# Fitting a helical minibinder to a Paenibacillus DUF4259 protein

The starting design was a 69-residue minibinder that laid two helices against an acidic surface of a DUF4259 domain-containing protein from Paenibacillus.

Target sequence: MGAWETGVFDNDGAGDFLIIVERDYSAIVNQIEYVETTWSEDEYMEVDEGSCILAAGELILEAYGVHPVQRLSEKVDLTAVKSQITLELLQKVIGLIQIALNMDNSDRSEVYELWAEADPEDFAKWKQTGQAILHQLEQLSVGA

Starting binder: PSEAELRELERRLEKTMERLREAEELLAAAEREGTAESRMKVIKYRRRIRRLRMRIAITLAKMRRERAQ

In silico complex, binder last:
């Protein structure tokens, strides 16, 4: 696994998410709610859902100007995306990212487990990136 | 070092097997339901089970290598 593969947008789940939101900015709400519903039904977060929720977190940070816009997300209408983000939705994303990053050590996140089984340096980079997104979203939710 | 690695692999195996049992229960429930929605869930759970079985096989192979050292 090369370093460029550890980026939050560098996977199929994130790619599908970005295409959907590029075509319809309001779909970000439905995508987040789909991840939440699937998690609630199964108590297991599959790799594509975990990747999707991390990508949604990053995109929100870009929409609020906390992170620079990346090449892969530059076609998304971030002003329109920002208009969709309520405090309630932001708090849902925070909770789902906590699950994706296995913050409670419940071992119910496939994306976390697959990275934990991969090269240790790539796992550390991926985890650090995800934890930074989580922390910055938490700061955003307090400042709102 | 090798003992700690085997303990970690054993922990991983136990957790992955538990997820497999849960996925098998979800699959059985979806198969009993028999609706169009449940057929999509059957496909999803079969894919999850396949991935879990592959991860179990990989973990077992790593444990065999560690024990042979």
């Amino acid at each position: 696994m090369g370093a460029w593969e550890t980026g939050v947008f560098d996977n199929d789940g994130a790619g599908d998410f970005l295409i959907i939101v590029e075509r319809d900015y309001s779909a970000i709400v439905n995508q987040i709610e789909y991840v939440e519903t699937t998690w609630s039904e199964d108590e297991y977060m599959e790799v594509d859902e975990g990747s999707c929720i991390l990508a949604a977190g990053e995109l929100i940070l870009e929409a609020y100007g906390v992170h620079p816009v990346q090449r892969l997300s530059e076609k998304v209408d971030l002003t329109a995306v920002k208009s969709q983000i309520t405090l309630e939705l932001l708090q849902k994303v925070i909770g789902l990212i906590q699950i994706a990053l296995n913050m409670d050590n419940s071992d119910r996140s496939e994306v976390y487990e697959l990275w934990a089984e991969a090269d240790p340096e790539d796992f550390a980079k991926w985890k650090q990136t995800g934890q930074a997104i989580l922390h910055q979203l938490e700061q955003l939710s307090v400042g709102a | 070092p090798s003992e700690a690695e085997l303990r970690e692999l054993e922990r991983r195996l136990e957790k992955t097997m538990e997820r497999l049992r849960e996925a098998e229960e979800l699959l059985a429930a979806a198969e009993r339901e028999g609706t169009a929605e449940s057929r999509m869930k059957v496909i999803k759970y079969r894919r999850r089970i396949r991935r879990l079985r592959m991860r179990i096989a990989i973990t077992l192979a790593k444990m065999r290598r560690e024990r042979a050292q």

The binder's first helix ran past the target's Asp107 and Arg108 loop. Its second presented Lys44, Arg48, Arg51 and Arg55 to a strip of target carboxylates: Asp42, Glu46, Glu110, Glu113 and Glu117. The target's Tyr44 offered an aromatic ring amid these charges.

All structures and binding effects here were computed rather than measured, and may be mistaken. Each candidate made a few swaps in the working design, the best binder up to that point.

## The Asp107 loop and the Asp42 patch

The first candidate put phenylalanine in place of Lys15, methionine in place of Arg19, glutamate in place of Lys44 and phenylalanine in place of Leu52. The predicted effect was strongly unfavorable, with no reliable binding arrangement. Lys44 had formed a salt bridge with the target's Asp42, so a glutamate there plausibly turned attraction into repulsion.

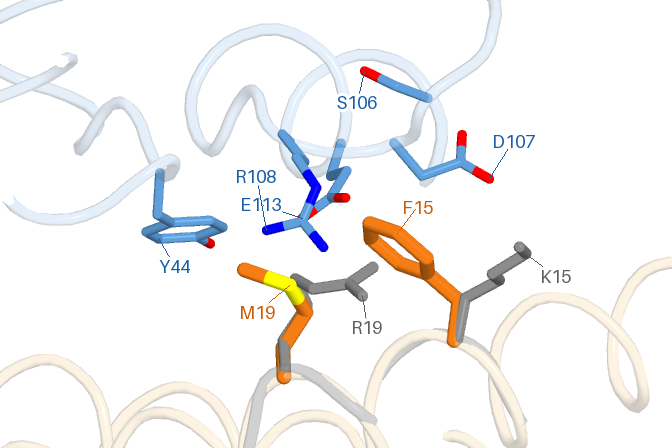
Methionine for Arg19 and phenylalanine for Lys15, overlaid on the earlier pose near the target's Tyr44, Asp107 and Arg108, with old side chains gray, new ones orange and target residues blue. These views use one predicted model apiece and draw its polar contacts as dashes; the text counts only contacts that most of the models share.

With histidine in place of Arg19, arginine in place of Glu24 and arginine in place of Lys44, binding was predicted to be better. Arg19 had sat near the target's similarly charged Arg108. His19 removed that pairing, kept the hydrogen bond to the target's Asp107 backbone and added one to Glu113. Arg44 retained the bridge to the target's Asp42 and reached Thr38, while Arg24 made no lasting contact. Either interface swap could have helped, and this became the working design.

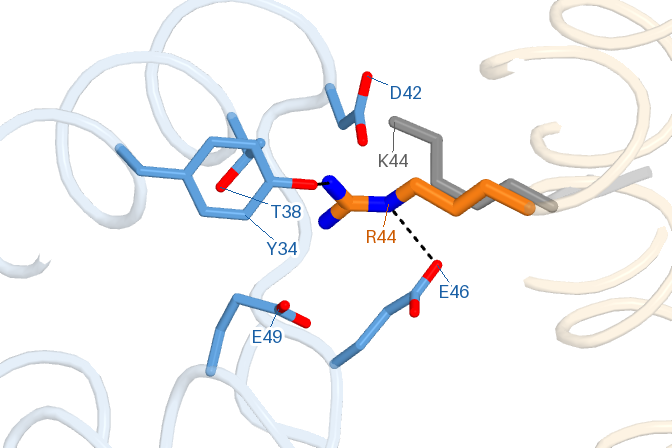
Arginine for Lys44, beside the target's Thr38, Asp42 and Glu46.

Next came glutamine in place of Arg12, histidine in place of Arg44 and tyrosine in place of Arg48. Modelled binding deteriorated sharply, leaving the binder's position uncertain. Arg44 and Arg48 had both paired with the target's Asp42, and Arg12 had rested against its Glu117. Losing so much positive charge probably suited this surface poorly.

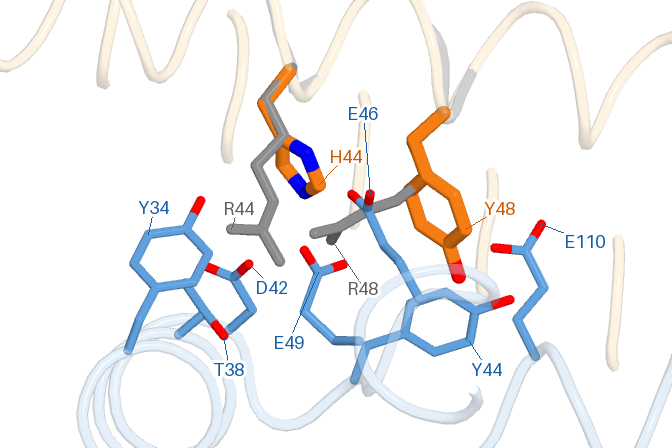
Histidine for Arg44 and tyrosine for Arg48, overlaid on the earlier pose near the target's Asp42, Tyr44 and Glu46.

Arginine in place of Lys15, isoleucine in place of Lys41, asparagine in place of Arg48 and alanine in place of Lys62 made for a large predicted regression. No dependable complex emerged. Arg48 had bridged the target's Asp42 and Glu46, which a short, neutral asparagine could not replicate. Lys41's bridge to the target's Glu41 was also sacrificed.

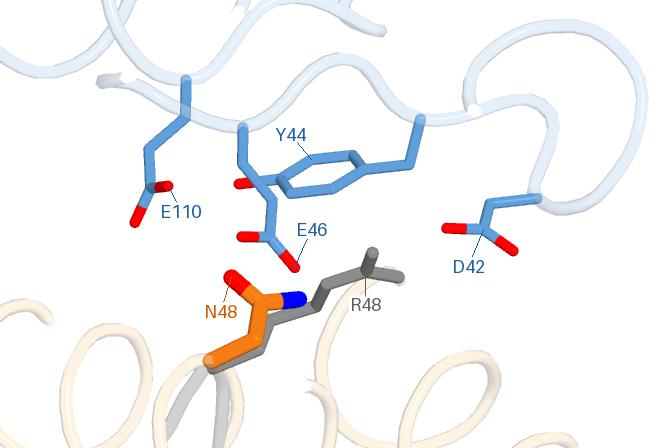
Asparagine for Arg48, overlaid on the earlier pose beside the target's Asp42, Tyr44 and Glu46.

Another candidate carried glycine in place of Glu18, leucine in place of Lys41, lysine in place of Arg44 and glutamine in place of Leu60. According to the prediction, it bound far worse, without a settled orientation. Glu18 and Lys41 had paired with the target's Arg108 and Glu41, respectively. Lysine preserved the charge at binder position 44 but lacked arginine's broad hydrogen-bonding tip.

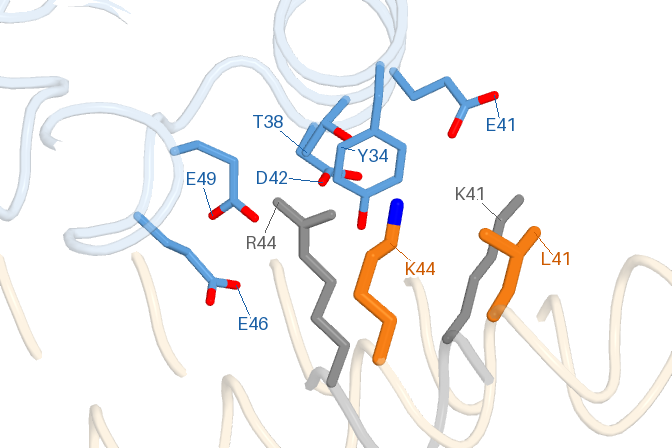
Lysine for Arg44 and leucine for Lys41, near the target's Thr38, Glu41 and Asp42.

## Along the acidic strip

For tyrosine in place of Glu22 and glutamine in place of Arg51, the computed verdict was severely detrimental. The binder could not be placed reliably. Glu22 had complemented the target's Arg108, and Arg51 had spanned its Glu46 and Glu110, so both swaps neutralized a well-matched charge.

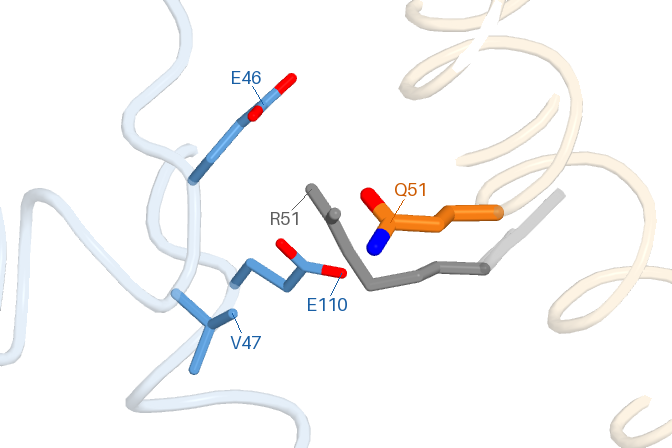
Glutamine for Arg51, near the target's Glu46 and Glu110.

Glutamate in place of Arg51, together with arginine in place of Lys62, was predicted to be highly unfavorable and gave no trustworthy fit. Lys62 had only grazed the target's Glu117, and its replacement kept the charge. The likelier cause was putting an acid where Arg51 had joined the target's Glu46 and Glu110.

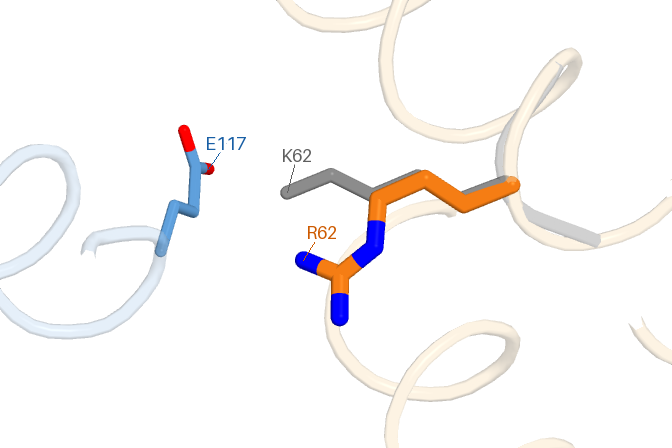
Arginine for Lys62, overlaid on the earlier pose near the target's Glu117.

With histidine in place of Tyr45 and leucine in place of Arg48, binding was expected to be much poorer, and the docking became uncertain. Tyr45 had leaned on the target's Asp42 and hydrogen-bonded to it. Leucine could offer a greasy surface to the target's Tyr44, but none of Arg48's salt bridges.

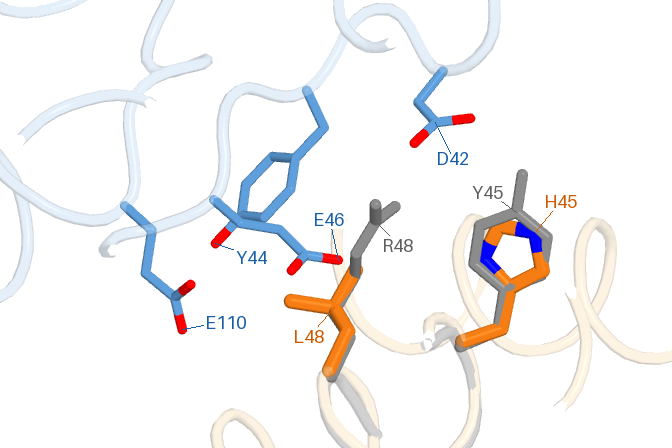
Leucine for Arg48 and histidine for Tyr45, overlaid on the earlier pose near the target's Asp42, Tyr44 and Glu46.

Then came tyrosine in place of Arg11, valine in place of Lys15, isoleucine in place of Leu52 and histidine in place of Arg55. Predicted binding held about steady, and the working design stayed. His55 gave up the bridges to the target's Glu110, Glu113 and Glu117, but hydrogen-bonded to Glu110 and still touched Leu114. Val15 stayed against the target's Asp107 without a salt bridge, while Tyr11 gained a hydrogen bond there. Gains may have offset losses.

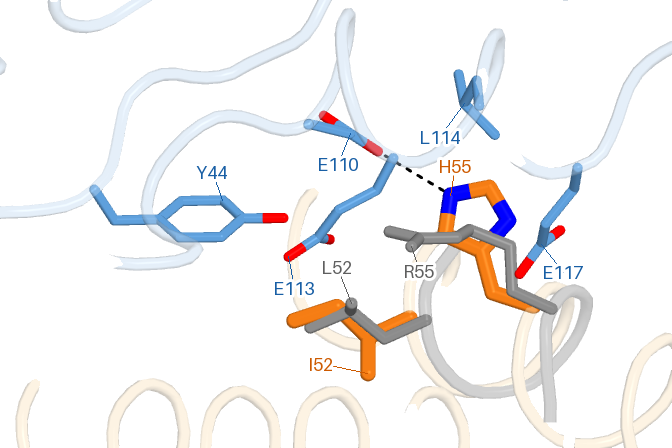
Histidine for Arg55 and isoleucine for Leu52, near the target's Tyr44, Glu110 and Leu114.

Arginine in place of Glu5 and lysine in place of Arg44 amounted to a steep predicted step back, with no convincing pose. Glu5 had made no stable target contact, which cast suspicion on losing Arg44's fit against the target's Thr38 and Asp42. Yet the starting design had docked with lysine there, so the contacts did not explain the size of the drop.

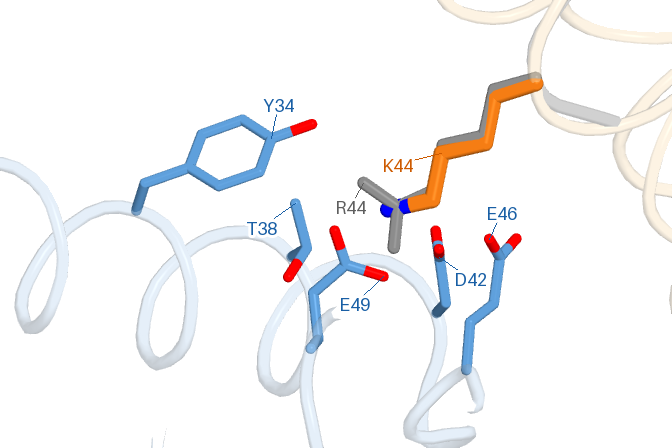
Lysine for Arg44, overlaid on the earlier pose near the target's Thr38 and Asp42.

The candidate with leucine in place of Lys15, histidine in place of Arg51 and histidine in place of Lys62 was predicted to bind far worse. His51 hydrogen-bonded to the target's Tyr44 and Glu113, but Arg51's bridges to Glu46 and Glu110 were gone. So were the binder's bridges from positions 15 and 18. The new hydrogen bonds apparently could not compensate.

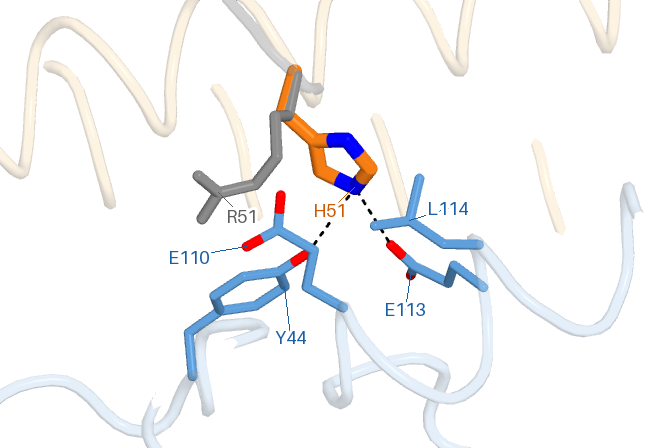
Histidine for Arg51, with the old binder overlaid on the new pose, near the target's Tyr44, Glu110 and Glu113.

## Around the target's Tyr44

Methionine in place of Lys15, alanine in place of Arg44 and phenylalanine in place of Leu52 were together computed to be very detrimental. Phe52 settled against the target's Tyr44, but Ala44 lost the bridge to Asp42, and Met15 only skimmed Asp107. His19 also lost its hydrogen bond to the target's Glu113, suggesting a loosening across both helices.

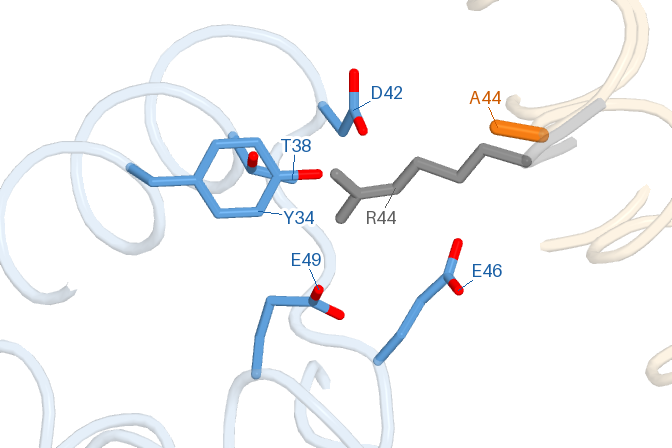
Alanine for Arg44, near the target's Thr38, Asp42 and Glu46.

Aspartate in place of Glu18, valine in place of Leu26 and lysine in place of Arg55 had a markedly unfavorable predicted effect, leaving no well-defined complex. These side chains had reached the target's Arg108, Asp42 and the Glu113 region, respectively. Each swap kept the chemical class but shortened the side chain, so reach may have mattered, though no single swap could be blamed.

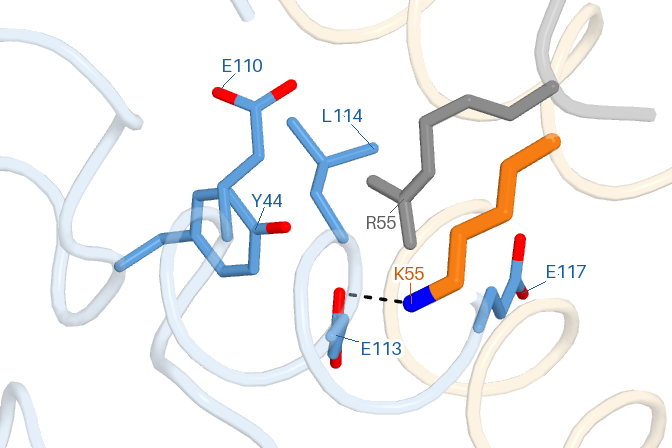
Lysine for Arg55, near the target's Glu110, Glu113 and Glu117.

Given leucine in place of Thr16, glutamine in place of Met17, lysine in place of Glu37 and phenylalanine in place of Leu52, binding was expected to improve. Phe52 nestled against the target's Tyr44, which leucine had only brushed, and Lys37 removed a negative charge near the target's Glu41. Leu16 and Gln17 had no persistent target contacts, and Glu18's bridge lapsed. The aromatic contact and reduced repulsion were plausible contributors, though phenylalanine had also appeared in poorer candidates. These swaps entered the working design.

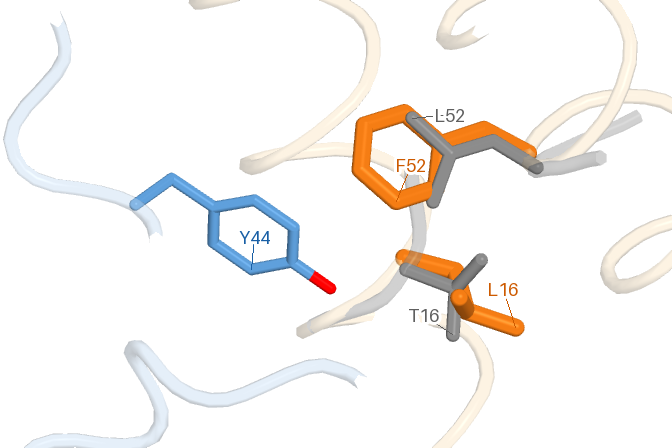
Phenylalanine for Leu52 and leucine for Thr16, with the target's Tyr44.

With leucine in place of His19 and aspartate in place of Lys41, modelled binding fell off badly. Leu19 still touched the target's Tyr44 but lost the hydrogen bonds to Asp107 and Glu113. Asp41 brought a negative charge near the target's Glu41, and Lys15's salt bridge disappeared. Lost polar contacts and new repulsion could both have hurt.

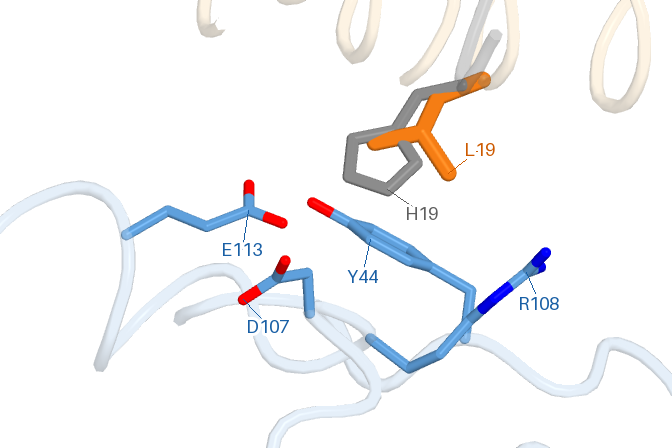
Leucine for His19, among the target's Tyr44, Asp107, Arg108 and Glu113.

## The rim of the interface

Lysine in place of Arg12 and serine in place of Tyr45 produced a major predicted regression, with the binder's placement unresolved. Arg12 had lain against the target's Glu117, and Tyr45 against its Asp42. Serine kept a hydroxyl but probably lacked the reach and surface of the tyrosine ring.

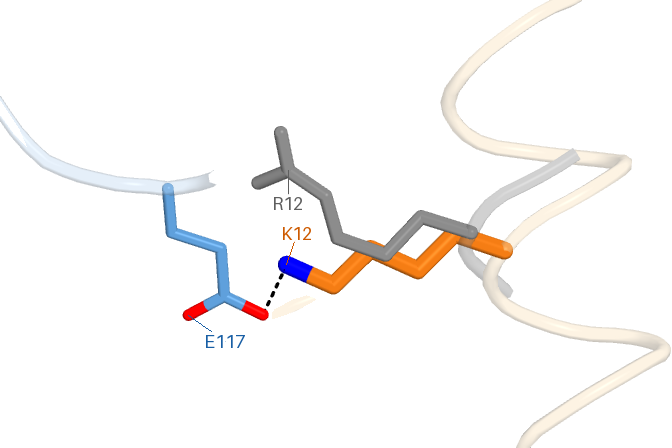
Lysine for Arg12, near the target's Glu117.

With methionine in place of Lys15 and methionine in place of Ile56, the prediction indicated better binding. Met15 traded a salt bridge with the target's Asp107 for close contact with both Asp107 and Glu113. His19 also came to rest on that aspartate, although Arg55 lost its bridge to the target's Glu110. Met56 made no regular target contact. A snugger fit may have helped, but Met15 had earlier accompanied Ala44 in a much poorer candidate. Both methionines were carried forward.

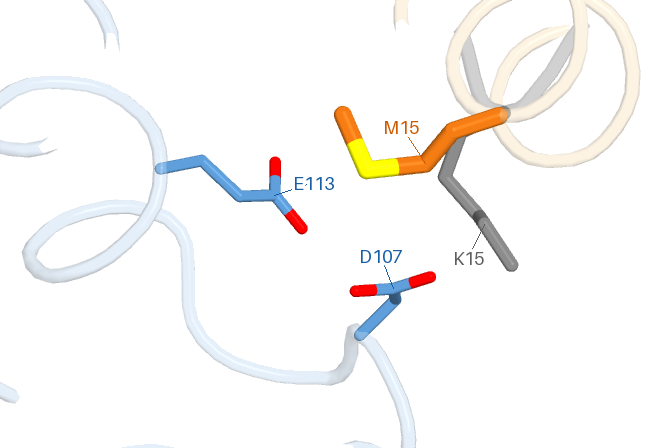
Methionine for Lys15, beside the target's Asp107 and Glu113.

For glycine in place of Glu18, alanine in place of Arg39 and leucine in place of Lys41, the predicted change was inconsequential, and the swaps were not kept. Neither Glu18 nor Arg39 had been engaging the target in this design. Leu41 made fuller contact with the target's Glu41, while Arg44 lost its bridge to Asp42, perhaps an even trade.

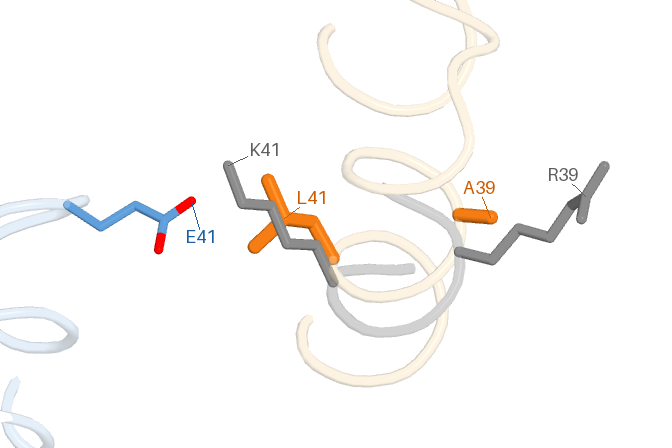
Leucine for Lys41 and alanine for Arg39, with the target's Glu41.

## What this target wants

The best design was the one that added Met15 and Met56. It also carried Leu16, Gln17, His19, Arg24, Lys37, Arg44 and Phe52, and was predicted to bind far better than the start, through a confidently modelled interface.

Final binder: PSEAELRELERRLEMLQEHLREARELLAAAEREGTAKSRMKVIRYRRRIRRFRMRMAITLAKMRRERAQ

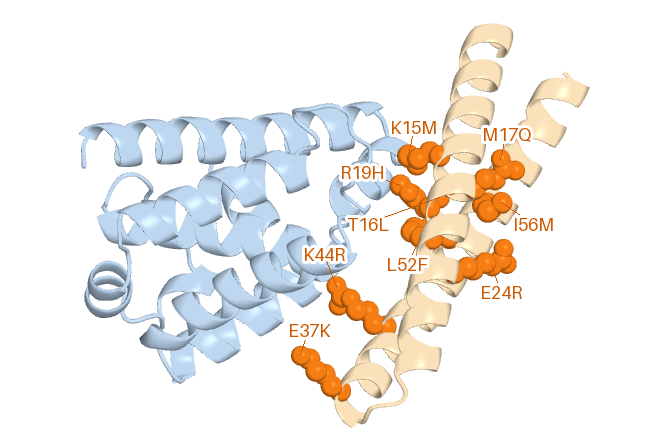
The final complex, with the target pale blue, the binder pale orange and side chains that differ from the start as orange spheres.

The predictions favored long, positive side chains along the acidic strip. The binder's Arg44, Arg48 and Arg51 served the target's Asp42, Glu46, Glu49 and Glu110, and every candidate that replaced one of them fared far worse. Arg12 and Arg55 covered the end near the target's Glu117, although histidine at binder position 55 was tolerated in one combination.

Around those charges, the favored binder had Tyr45 and Leu26 against the target's Asp42, an aromatic Phe52 against Tyr44, and an acidic Glu22 opposite Arg108. Near the target's Asp107 and Glu113, it used a hydrogen-bonding His19 and a flexible, uncharged Met15.

The predictions argued against acids at binder positions 41, 44 and 51, against shortening or neutralizing the central arginines, and against assuming that lysine could stand in for them. Because swaps always came in groups, these preferences were inferences from combinations.